# Editing a minibinder against a Streptomyces carrier domain

Target, a carrier domain-containing protein from Streptomyces: MSDKDLGLDDLVQLVAEVIGGASVTADDNFFDLGGDSLHAAQLALLLDERWDQSVDVMVILTADSIREMYTEIVEGRADSFTPALN

Starting binder, 94 residues: SKPLAVLAVFRLIDDARDAKSADDAVEEYDKVKDVIRKNLSKKEADRILKKVEDVFKATYDEIKDMEKKGAPAKEIRKVIIRAIVQATEIVANN

The site comprised target residues F31, S37, L38, A41, V57, M58, L61 and T62 in helices, and N29, D36 and D64 in loops. The binder met it with helix 1 (F10, I13, D14 and R17) and helix 4 (K78, I81, R82 and V85).

Every structure here was computed, and every outcome is a prediction from a modelled interface, not a measurement. Each design was built on and compared with the best one so far, called the reference. Edits always name binder residues.

## 1. F10Q

Binder F10, in helix 1, packed against target S37 and A41. With glutamine in its place, the design was annotated as probably a much worse binder.

The model could not place it on the target with confidence. Glutamine trades a flat, nonpolar ring for a flexible polar amide, probably a poor cover for this patch. The starting binder remained the reference.

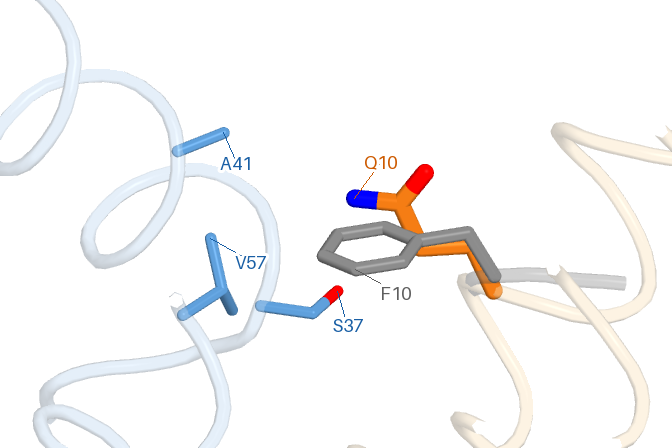
F10Q beside target S37, A41 and V57, with the old side chain in gray, the new one in orange and target residues in blue. Only one of the repeated predictions is pictured each time, with dashes for its possible hydrogen bonds; the discussion ignores those that don't recur across predictions.

## 2. F10L/K78N

This design changed F10, the ring over target S37 and A41, together with K78, which lay against target T62 from helix 4. With these edits made, binding would probably be compromised.

No reliable pose emerged. Leucine is hydrophobic but smaller than phenylalanine, and asparagine lacks the reach and charge of lysine. Either could have loosened the fit, and neither was kept.

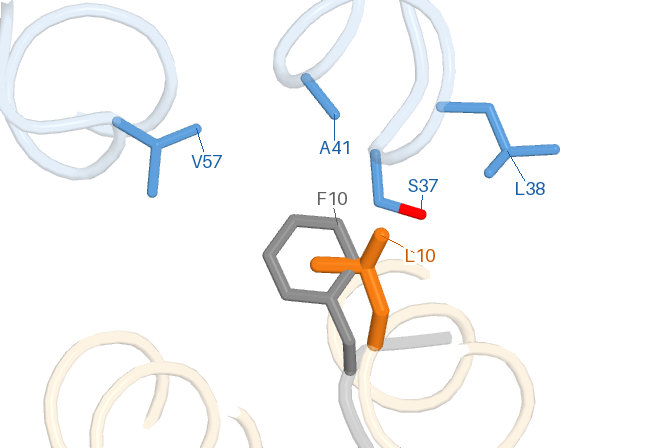
F10L with target S37, L38, A41 and V57.

## 3. R82N

Binder R82, in helix 4, packed on target M58. The asparagine design was predicted to come out about level with the reference.

N82 still touched M58, and binder D14 picked up packing against target S37. Arginine's length and charge therefore seemed unnecessary for this contact. With no clear gain, the reference stood.

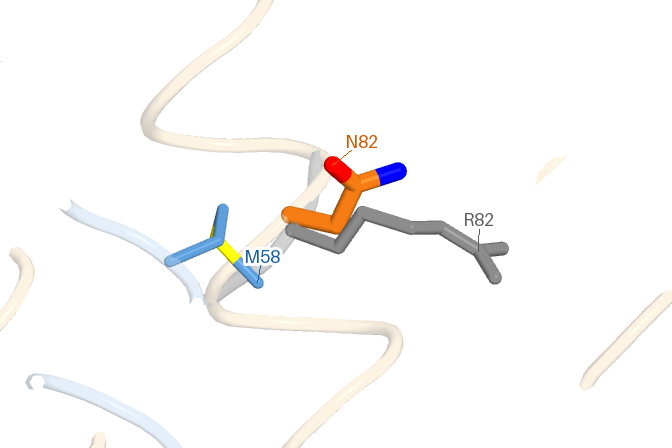
R82N with target M58.

## 4. L7I

Binder L7, in helix 1, only grazed target L38. With isoleucine there, engagement with the target likely remained steady.

I7 made no lasting contact with the target. Losing so marginal a touch apparently cost little, as expected at the rim of an interface. L7 stayed in the reference.

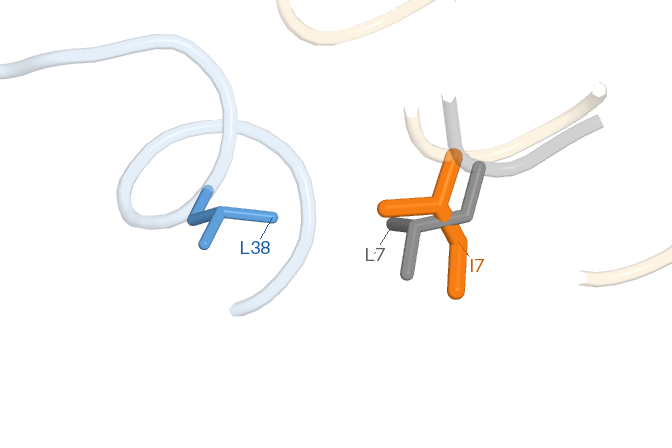
L7I with target L38.

## 5. R11L/I13G

Both edits fell in helix 1, where R11 brushed target S37 and I13 packed against target S37 and L61. For binding, the pair was predicted to be strongly detrimental.

The model found no convincing placement. Glycine removes the whole hydrophobic side chain at position 13 and tends to destabilize a helix, while leucine removes a positive charge near the target's acidic D36. Their effects could not be separated, and the pair was dropped.

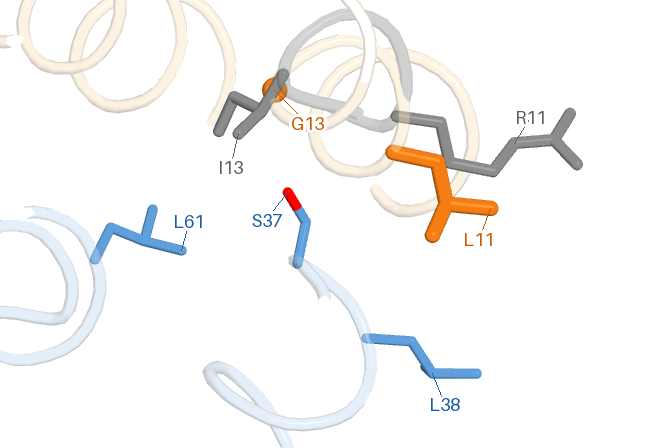
R11L/I13G with target S37, L38 and L61.

## 6. F10W

The phenylalanine over target S37 and A41 was replaced by tryptophan. This raised the predicted affinity by a large margin.

W10 kept the packing on S37 and A41, reached target V57, and formed a hydrogen bond to the backbone of S37. Binder D14 also gained packing on S37. The indole probably suited this spot because it covers more nonpolar surface and carries an NH donor that phenylalanine lacks. F10W became the reference.

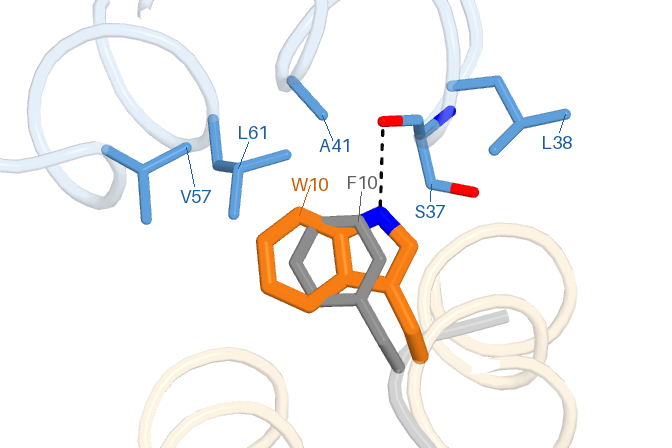
F10W with target S37, L38, A41, V57 and L61.

## 7. W10Q/R82E

Binder W10 hydrogen-bonded to the target's S37 backbone and packed on S37, A41 and V57, while binder R82 rested on target M58. The W10Q/R82E design was annotated as probably a far worse binder.

Its pose was unresolved. Glutamine can donate a hydrogen bond but cannot supply a ring's broad surface, and it had already fared badly alone in design 1. It was the likelier cause, though the charge reversal at 82 may have contributed. The reference was unchanged.

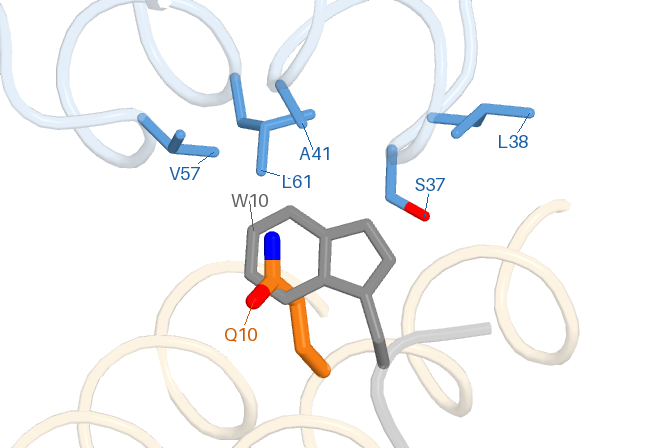
W10Q with target S37, L38, A41, V57 and L61.

## 8. R17L/R82V

Two arginines became shorter hydrophobic residues: R17 of helix 1, which lay on target F31, and R82, on target M58. With both replaced, binding would probably be severely compromised.

L17 and V82 kept those partners, but contacts shifted along helix 4. Binder I81 lost M58, a salt bridge to target D64 passed from binder K74 to K78, and binder E75 came close to the like-charged D64. This rearrangement, or the removal of positive charge facing an acidic target, may explain the loss. Both arginines were retained.

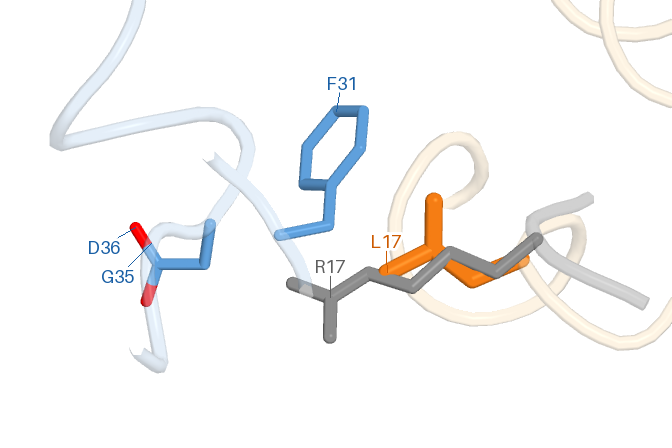
R17L with target F31, G35 and D36.

## 9. W10S

Serine replaced the tryptophan that spanned target S37, A41 and V57 and bonded to the S37 backbone. The design was predicted to fall far behind the reference.

No dependable complex was modelled. A small hydroxyl side chain would leave most of the patch uncovered, supporting the inference that position 10 needed nonpolar bulk. W10 stayed.

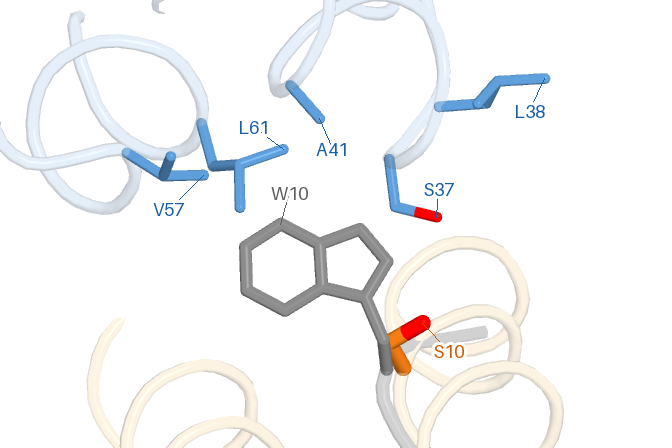
W10S with target S37, L38, A41, V57 and L61.

## 10. D14A/R82N

Binder D14, in helix 1, packed on target S37 and hydrogen-bonded to its side chain and backbone, while sitting near the like-charged target D36. R82 touched target M58. Engagement of the D14A/R82N design likely faded sharply.

The model did not settle on a pose. R82N alone had been neutral, although on the starting binder, so suspicion fell mainly on D14A. Alanine removes any repulsion from D36, but also the hydrogen bonds to S37, which apparently mattered more. Neither edit was carried forward.

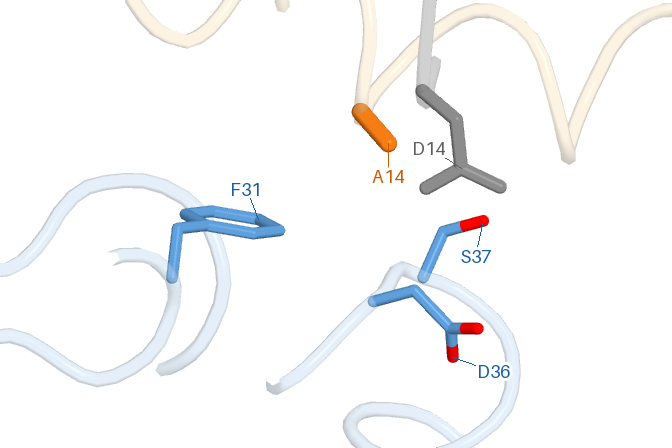
D14A with target F31, D36 and S37.

## 11. R82F

The arginine against target M58 was changed to phenylalanine. For binding, this was predicted to be detrimental.

F82 packed on M58 and also reached the target's F81, so the contacts did not explain the decline. Lost charge alone was an unlikely reason, since uncharged asparagine had been tolerated. A rigid ring may simply have fitted less comfortably. R82 was kept.

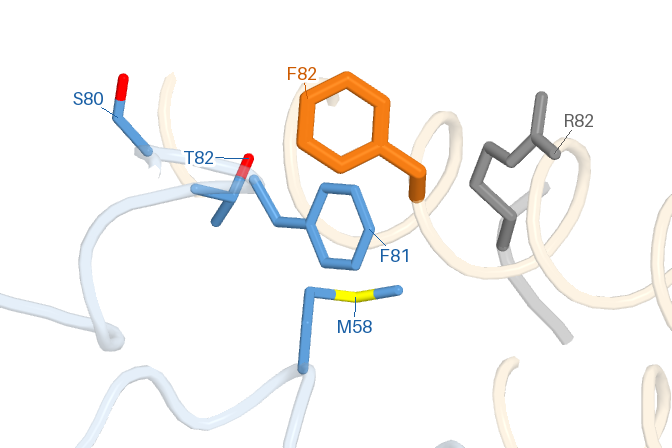
R82F with target M58, S80, F81 and T82.

## 12. D14E/K74F

Binder D14 was hydrogen-bonded to target S37, and K74, in helix 4, formed a salt bridge with target D64. Changing them together lowered the predicted affinity greatly.

The design had no trustworthy pose of its own. Phenylalanine cannot pair with D64, and glutamate's extra methylene could have disturbed the geometry at S37. The design did not distinguish these possibilities and was set aside.

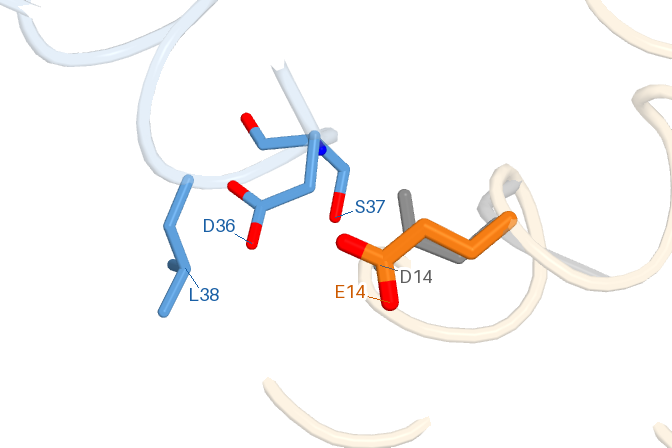
D14E with target D36, S37 and L38, with the variant laid onto the earlier design's pose.

## 13. D14E/K78H

The same lengthening of D14, beside target S37, was paired with histidine at K78, which packed on target T62. The design was annotated as probably a worse binder.

E14 preserved the hydrogen bonds and packing at S37 and now also pressed against the like-charged target D36. H78 still touched T62. Crowding of the acids or loss of the lysine's charge could have been responsible. Since glutamate could be accommodated here, K74F may have contributed to the heavier loss in design 12. The reference remained F10W.

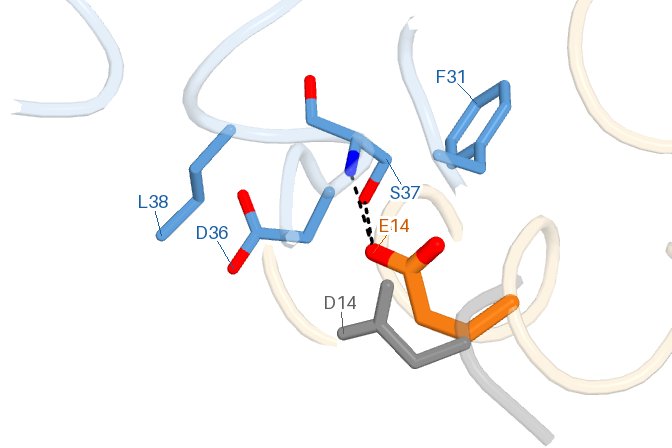
D14E with target F31, D36, S37 and L38.

## 14. R11K/R77M

In the reference, binder R11 formed a salt bridge with target D36 and packed on target L38. R77, in helix 4, had no stable target contact. With R11K/R77M made, binding would probably be improved.

K11 kept the salt bridge and the packing, and M77 likewise stayed clear of the target. Lysine preserves both a positive charge and an aliphatic stem, which could explain why it was tolerated, but the contacts did not account for the gain. Both edits entered the reference, with neither credited alone.

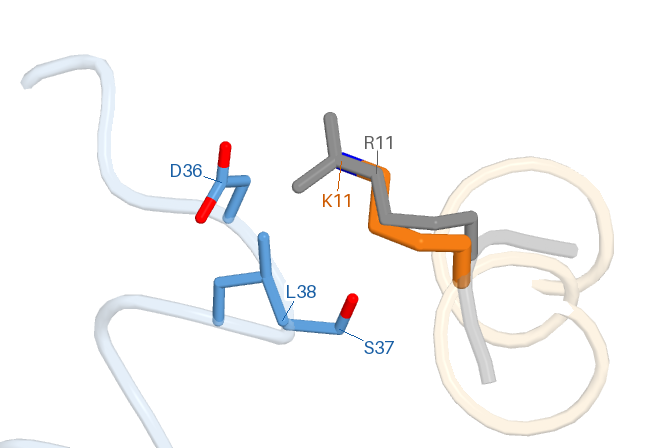
R11K with target D36, S37 and L38.

## 15. L7E/D18G

Both positions lay in helix 1, where L7 skimmed target L38 and D18 made no consistent target contact. The design was predicted to come out ahead of the reference.

E7 still only skimmed L38, and G18 added no contact, so the cause was not evident at the interface. Removing an acid at 18 might have eased repulsion from the target, but the other edit added one at 7. The pair was carried forward as the new reference.

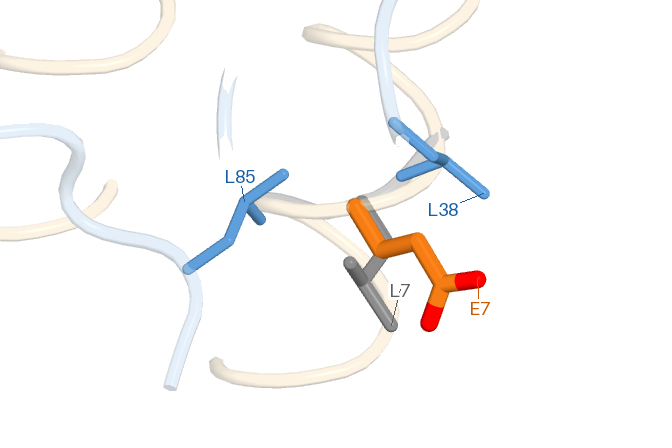
L7E with target L38 and L85.

## 16. V85F

Binder V85, in helix 4, packed against target M58. With phenylalanine there, engagement with the target likely weakened a great deal.

F85 touched target V57 and F81 as well as M58, so the wider contact gave no warning of the result. The ring may have been too bulky for a space that valine already filled, straining the fit of the helix. V85 was retained.

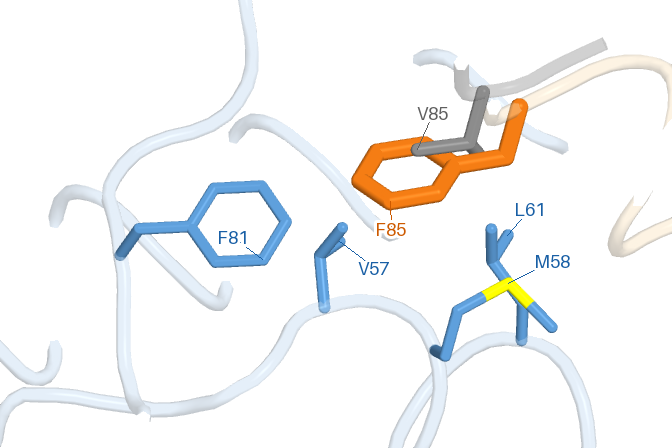
V85F with target V57, M58, L61 and F81.

## 17. E89R

Binder E89, further along helix 4, had no persistent contact with the target. For binding, reversing its charge with arginine was predicted to be about neutral.

R89 made only a glancing contact with target N86. The position was probably too peripheral for its charge to matter much, and the reference stood.

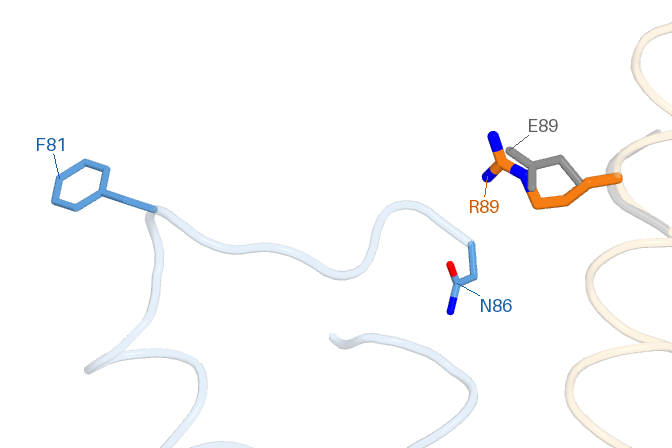
E89R with target F81 and N86.

## 18. E89Q

The same glutamate, which stood clear of the target, was changed to its neutral amide. This left the predicted affinity essentially unchanged.

Q89 packed on target F81, with no evident benefit. Acidic, basic and neutral side chains had now performed alike here, suggesting a tolerant edge position. E89 stayed.

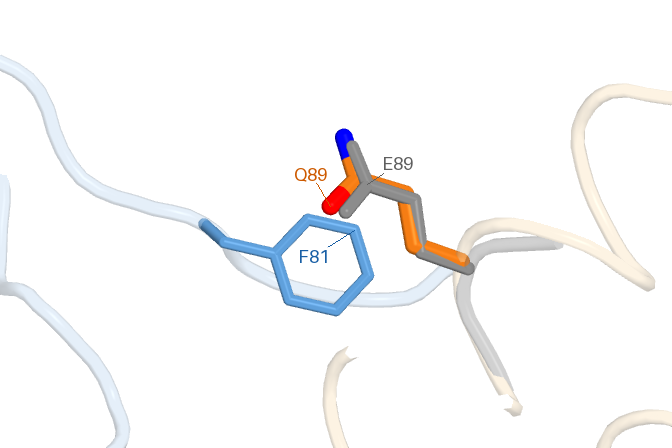
E89Q with target F81.

## 19. V6W/K74R

Binder V6, in helix 1, had no regular target contact, while K74 held the salt bridge to target D64. The V6W/K74R design was annotated as probably a much worse binder.

The model could not dock it convincingly. Tryptophan may have crowded the binder's own fold or the target's edge. Arginine keeps the charge at 74 but changes its shape and reach. The cause remained open, and neither edit was kept.

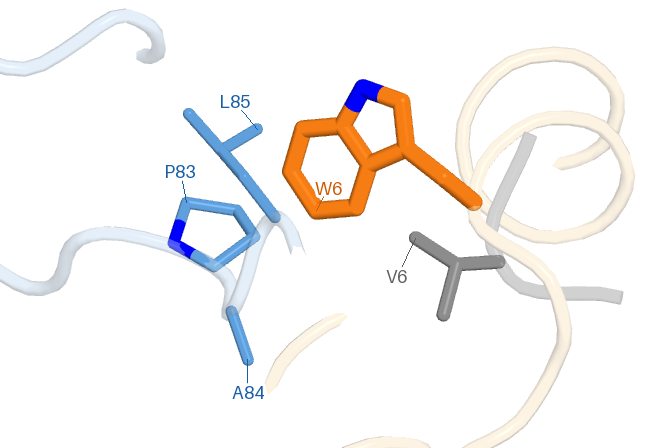
V6W with target P83, A84 and L85.

## The final design

The best design overall was design 15, carrying L7E/F10W/R11K/D18G/R77M. It was predicted to bind far better than the starting binder, with a confidently modelled interface.

Final sequence: SKPLAVEAVWKLIDDARGAKSADDAVEEYDKVKDVIRKNLSKKEADRILKKVEDVFKATYDEIKDMEKKGAPAKEIMKVIIRAIVQATEIVANN

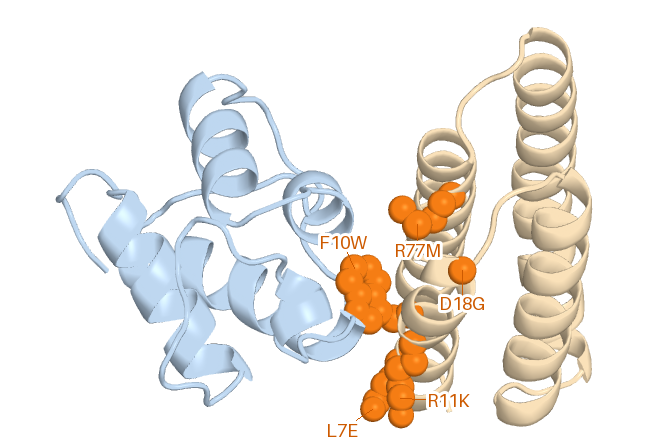
The whole final complex, with the target in pale blue, the binder in pale orange and the side chains that differ from the start as orange spheres.

## What this target wants

The predictions most clearly favored a large aromatic residue at binder position 10. In the final model, tryptophan covered target S37, L38, A41, V57 and L61 and hydrogen-bonded to the S37 backbone. Around it, the favored helix 1 kept a hydrophobic I13 on target S37 and L61, a short acidic D14 bonded to S37, and the long R17 on target F31. K11 packed on target L38, although its salt bridge to D36 was absent from the final model.

On helix 4, the favored arrangement paired K74 with target D64 and laid K78 on target T62. Aliphatic I81 packed on target M58 and L61, with R82 and the compact V85 also on M58. Support for the particular residues at 11, 13, 14, 17, 74 and 78 came from contacts and paired edits, so it was less direct, and I81 was never varied. Binder positions 7 and 89 tolerated change, and 82 accepted asparagine.

The predictions argued against small or polar replacements at 10, against giving up the hydrogen bonds at 14, and against phenylalanine at 82 or 85. The target's M58 side appeared to prefer the packing it already had to added aromatic bulk, even when a ring touched more of the surface.